Changes to a minibinder against a Digenea TPR_REGION domain-containing protein

The target was a TPR_REGION domain-containing protein from Digenea, possibly a single domain of it.

Target sequence: RAAFYQNRAAAKENQRQYESAIEDCSLALSLTPHYLKALNRRAHLYEKLKKWDECLLDMTACCIFEKFKNADNIVFMDQVLKTIGQLKAQEERSKLLHELPSASFIRNYLR

Starting minibinder: SKKEKIKKKQKEFIKKAKEKLKEAKKEGKSKSEIQEVAIKELAKGQKEFVVLVPDPSDLNGFDEEFAEAVEDVL

Every structure and binding outcome described here came from computer prediction, and none was measured.

1. Honestly, the A67L mutant looked like a big step backward in predicted binding. Ala67, on the binder's third helix, had rested against the target's Phe68. The longer leucine kept that contact and also reached the target's Lys67, so the contacts did not explain the loss.

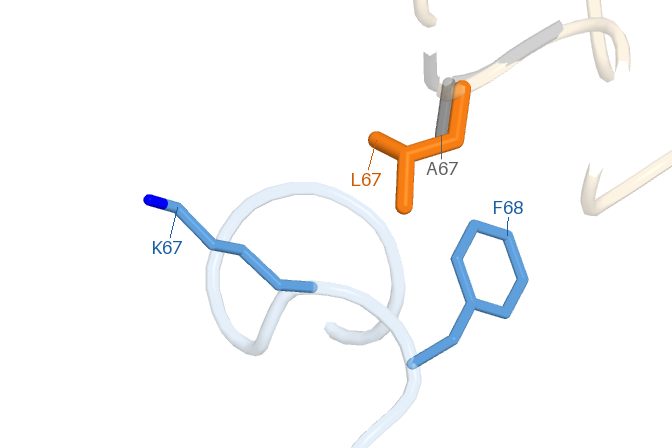
A67L beside the target's Lys67 and Phe68, with the old side chain in gray, the new in orange and target residues in blue. Only one of the repeated predictions is pictured each time, with dashes for its possible hydrogen bonds; only those that persist from model to model count as bonds in the text.

2. Given S57N, the model expected sharply diminished binding. Ser57, also on the third helix, had only grazed the target's Asp78, and asparagine made no lasting contact. So faint a touch hardly accounted for so large a drop, and we stayed with the starting design.

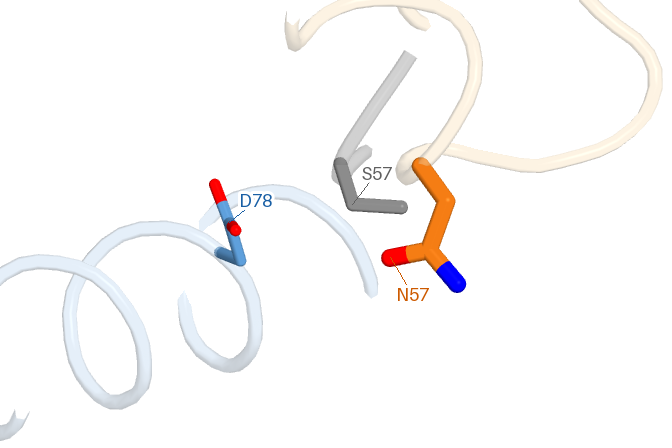
S57N with the target's Asp78.

3. In the I39N and K47G double mutant, predicted recognition of the target was far poorer, with no reliable placement of the binder. On the second helix, Ile39 had covered the target's Thr60, Ala61, Ile64 and Phe65. Farther along that helix, Lys47 had formed a salt bridge to the target's Asp53, lain against Leu56 and Ile84, and made a backbone hydrogen bond with Lys88. Burying a polar amide or losing the lysine side chain could each have been costly.

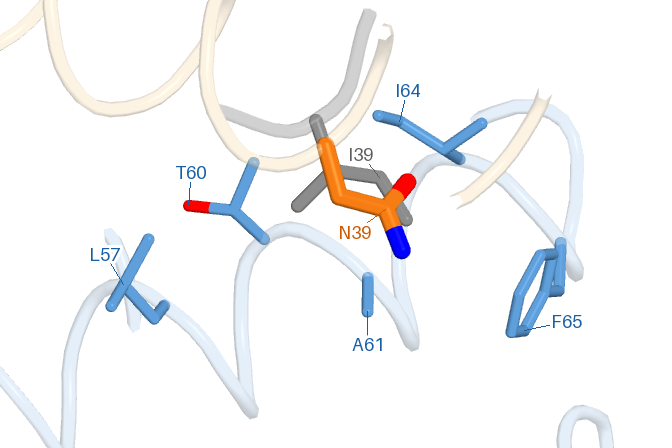
I39N with the target's Leu57, Thr60, Ala61, Ile64 and Phe65.

4. The predicted effect of L59Q was much weaker binding, and the model could not settle on a complex. Leu59, on the third helix, had barely brushed the target's Leu81. Perhaps its hydrophobic side chain mattered more for holding the binder's own helices together.

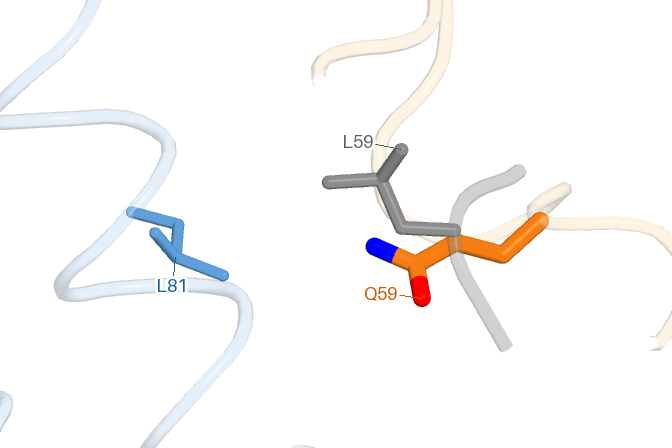
L59Q near the target's Leu81, with the mutant superimposed on the parent's pose.

5. We evaluated Q35L, and this binder was predicted to bind more strongly than the parent. Position 35, on the second helix, leaned on the target's Phe65 both before and after. A hydrocarbon side chain probably suited that aromatic ring better than a polar amide had. This mutant became the parent.

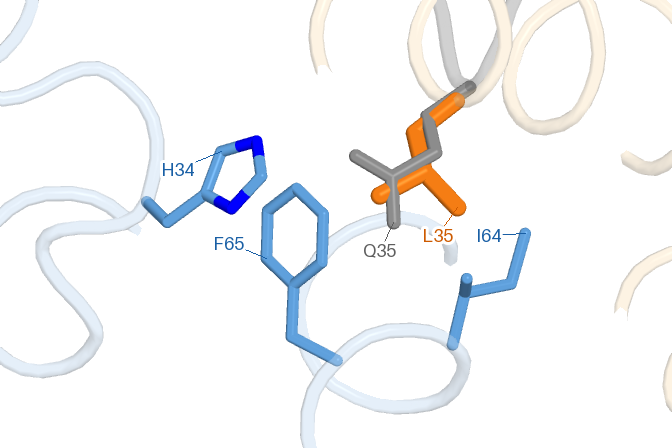
Q35L with the target's His34, Ile64 and Phe65.

6. Basically, I39F with K47Y pushed predicted binding far downward, leaving no dependable pose. The binder's Ile39 had fitted against the target's Leu57, Thr60, Ala61, Ile64 and Phe65, where a ring may have been too bulky. Tyrosine, meanwhile, could not supply the charge with which the binder's Lys47 had engaged the target's Asp53. Again, we could not divide the blame.

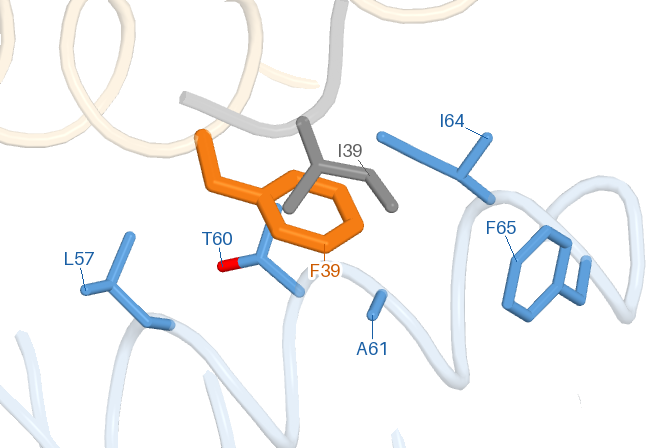
I39F with the target's Leu57, Thr60, Ala61, Ile64 and Phe65.

7. The A17S mutant honestly looked like a wash in the prediction. Position 17 lay on the binder's first helix, and neither alanine nor serine made steady contact with the target. The extra hydroxyl was apparently tolerated, but we kept the parent.

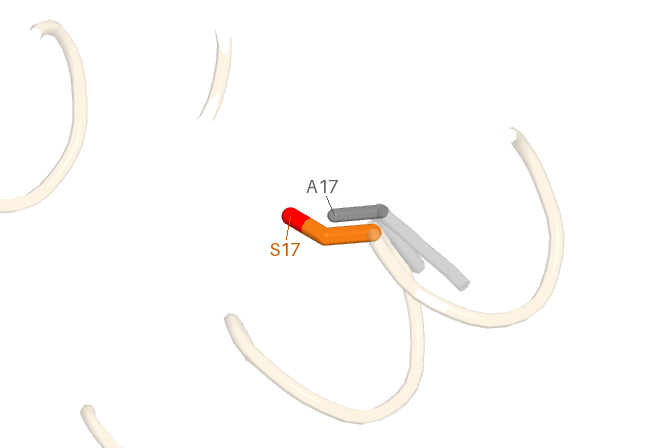
A17S, with no target residue near enough to draw.

8. Given K40H, the model expected essentially unaltered binding. Lys40, on the second helix, had skimmed the target's Leu57, and histidine settled more fully against it. That closer contact brought no evident benefit, and the change was dropped.

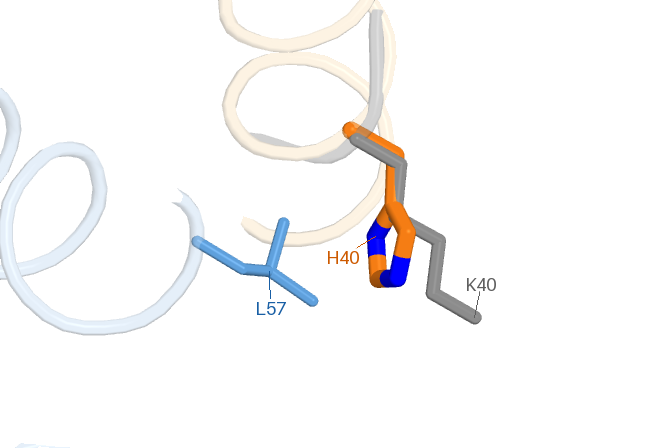
K40H with the target's Leu57.

9. In the I14V mutant, modelled recognition of the target was intact. Neither side chain at this first-helix position engaged the target, so trimming one carbon seemed to matter little. The parent stood.

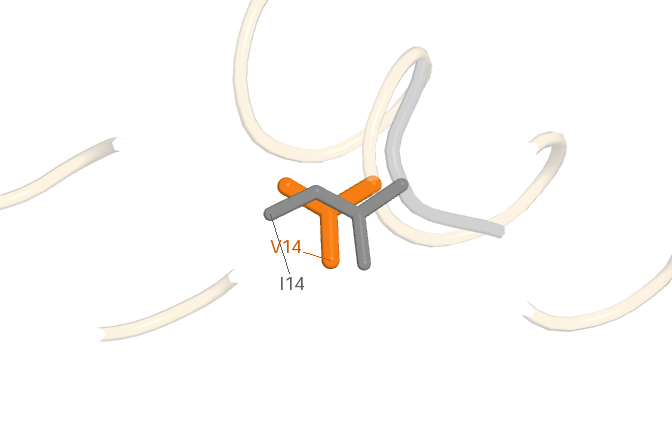
I14V, with no target residue close enough to show.

10. The computed effect of D63P with E71S, both on the third helix, was far weaker binding. Proline still met the target's Phe68, as aspartate had, while serine lost glutamate's light touch on the target's Lys67. Elsewhere, the binder's Leu42 left Phe68 and its Gln46 lost a hydrogen bond to the target's Thr60. New contacts, including a salt bridge from the binder's Asp55 to the target's Lys82, did not compensate. Proline may have distorted the helix, though neither change was tested alone.

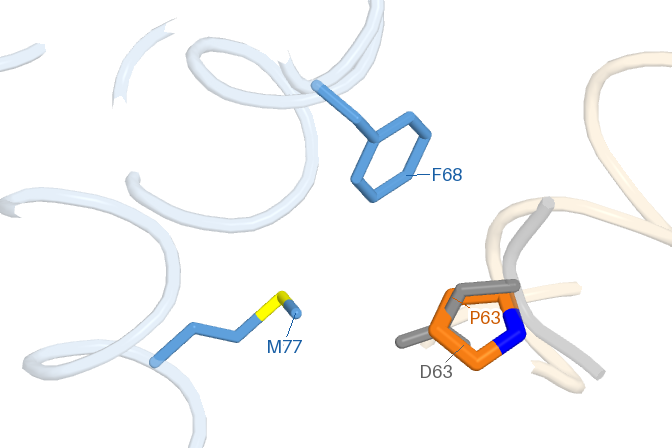
D63P with the target's Phe68 and Met77.

11. We evaluated V50L, and this binder was predicted to bind much more weakly than the parent, with no trustworthy docked arrangement. Val50, on the second helix, had nestled against the target's Leu81. Leucine was also hydrophobic, so its greater length or different branching was the probable trouble.

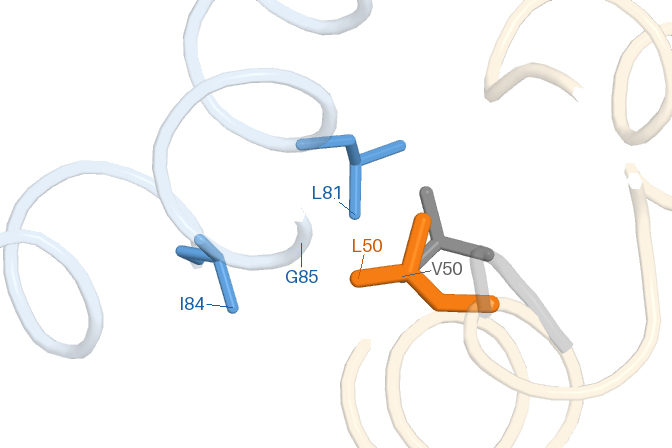
V50L with the target's Leu81, Ile84 and Gly85.

12. Basically, L42A sent predicted binding steeply downward. From the second helix, Leu42 had bridged the target's Thr60, Ile64 and Phe68. Alanine scarcely reached the first two and missed Phe68, presumably leaving a gap in the hydrophobic packing.

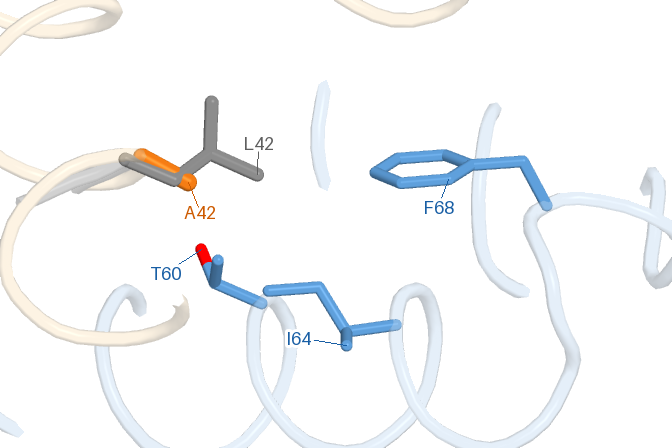
L42A with the target's Thr60, Ile64 and Phe68.

13. Honestly, the D63Q mutant looked like an improvement in predicted binding. Glutamine lay against the target's Phe68, as aspartate had, and the binder's Ala43 gained contact with the target's Thr60. A neutral side chain that still suited the third helix was plausibly more comfortable beside the ring than a carboxylate. This became the parent, carrying Q35L and D63Q.

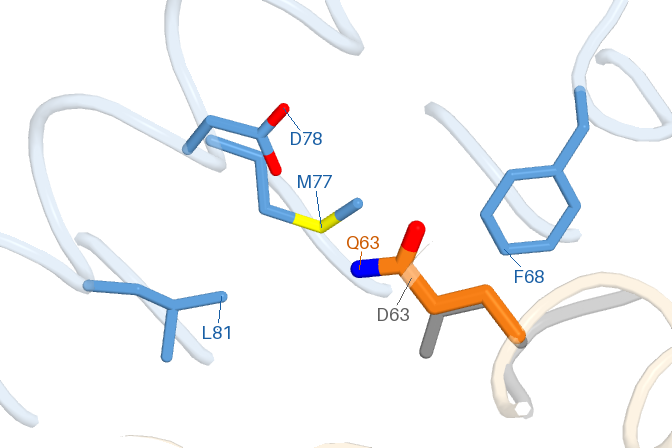
D63Q with the target's Phe68, Met77, Asp78 and Leu81.

14. Given L42F, the model expected greatly diminished binding. Phenylalanine touched the same target residues as leucine, namely Thr60, Ile64 and Phe68. However, the binder's Gln63 left Phe68 and hydrogen-bonded to the target's Asp78, which suggested crowding. With alanine also doing badly, this site seemed to need something leucine-sized.

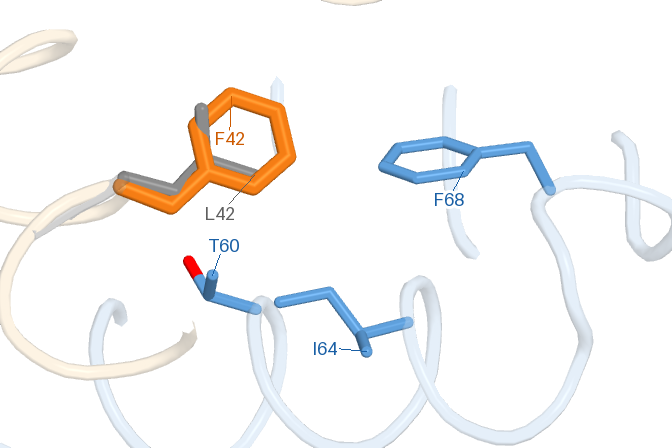
L42F with the target's Thr60, Ile64 and Phe68.

15. In the L35W and P56N double mutant, predicted recognition was about as good as the parent's. Tryptophan spread beyond the target's Phe65 to His34 and Ile64. On the third helix, Pro56 had pressed on the target's Asp78, Leu81 and Lys82, whereas asparagine only grazed Asp78. The binder's Ala67 picked up the target's Ile64, but its Ser32, Ile39 and Leu42 lost their holds on the target's His34, Ile64 and Phe68, respectively. Gains and losses may have cancelled, and we kept neither change.

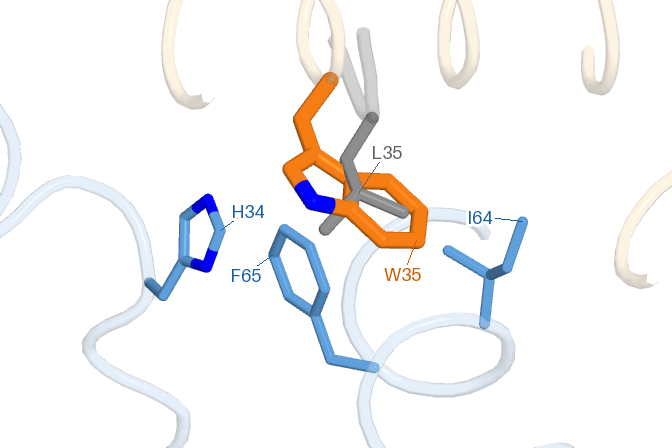
L35W with the target's His34, Ile64 and Phe65.

16. The predicted effect of N60H with A67L, both on the third helix, was stronger binding. Asn60 had hardly touched the target's Ile74 and Asp78, while histidine packed against both and hydrogen-bonded to Asp78. Leucine traded alanine's contact with the target's Phe68 for one with Lys67. The binder's Glu71 also formed a salt bridge with that lysine, and its Gln46 reached the target's Met77. A67L alone had done badly, which made histidine a tempting explanation, but that was on a different parent, and N60H was never isolated. Both changes were carried forward.

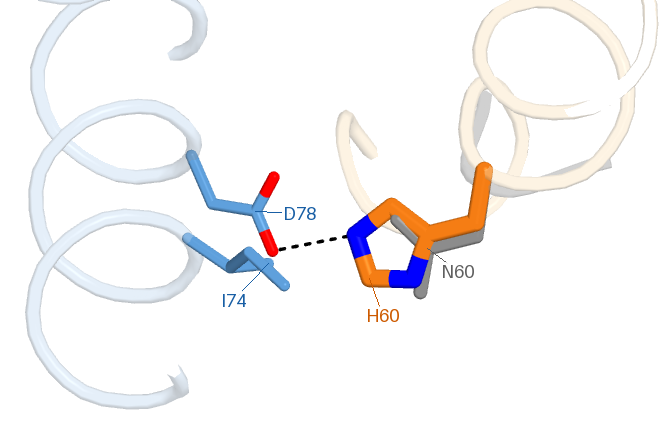
N60H with the target's Ile74 and Asp78.

17. We evaluated I39T, and this binder was predicted to bind about as strongly as the parent. Threonine kept the target's Thr60 and Ala61 but no longer reached Ile64 or Phe65. The binder's Ser32 gained packing against the target's His34, while its Glu71 lost the salt bridge to the target's Lys67. Threonine's branching, like isoleucine's, may have preserved enough of the fit. We retained Ile39.

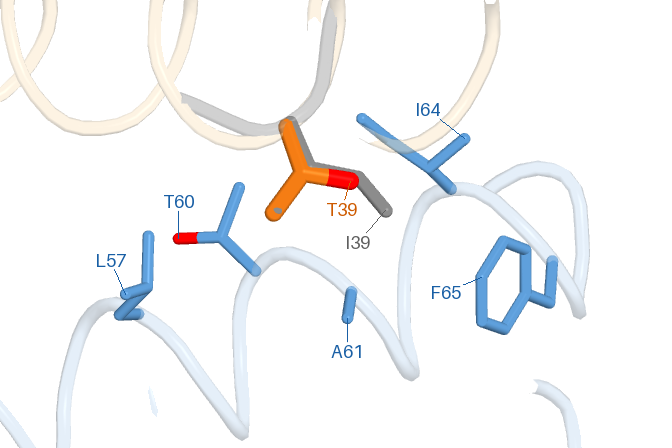
I39T with the target's Leu57, Thr60, Ala61, Ile64 and Phe65.

The best design overall carried Q35L, N60H, D63Q and A67L. It was predicted to bind far better than the starting design, through a confidently modelled interface.

Final sequence: SKKEKIKKKQKEFIKKAKEKLKEAKKEGKSKSEILEVAIKELAKGQKEFVVLVPDPSDLHGFQEEFLEAVEDVL

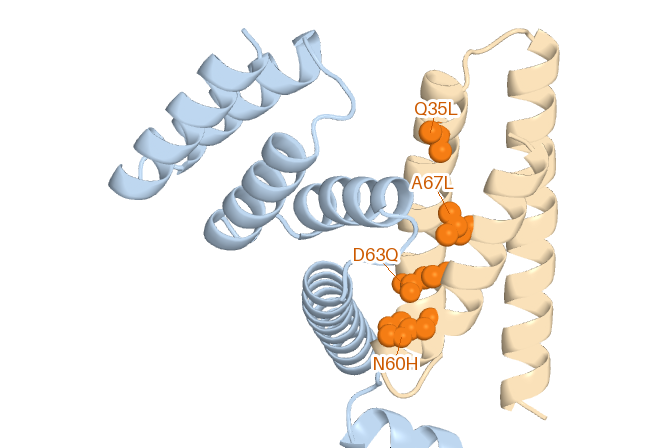
The whole final complex, with the target in pale blue, the binder in pale orange and side chains differing from the start as orange spheres.

So what did this target want? The predictions favored well-fitted hydrophobic side chains along the binder's second helix: Leu35 on the target's Phe65, Leu42 across Thr60, Ile64 and Phe68, and Val50 on Leu81. Binder position 39, over the target's Thr60 and Ala61, accepted either isoleucine or threonine. On the third helix, they favored neutral Gln63 beside the target's Phe68, and His60 at its Asp78 together with Leu67 at its Lys67.

The best model also kept polar links from the binder's Gln46 to the target's Thr60 and from its Lys47 to the target's Asp53, though neither binder residue was changed alone.

The predictions argued against alanine or phenylalanine at binder position 42, leucine at 50, asparagine at 57, glutamine at 59, and A67L on its own in the starting design. They also disfavored replacing Ile39 and Lys47 together, and pairing proline at 63 with serine at 71. Throughout, they appeared to reward the shape and chemistry of a contact more than simply touching more of the target.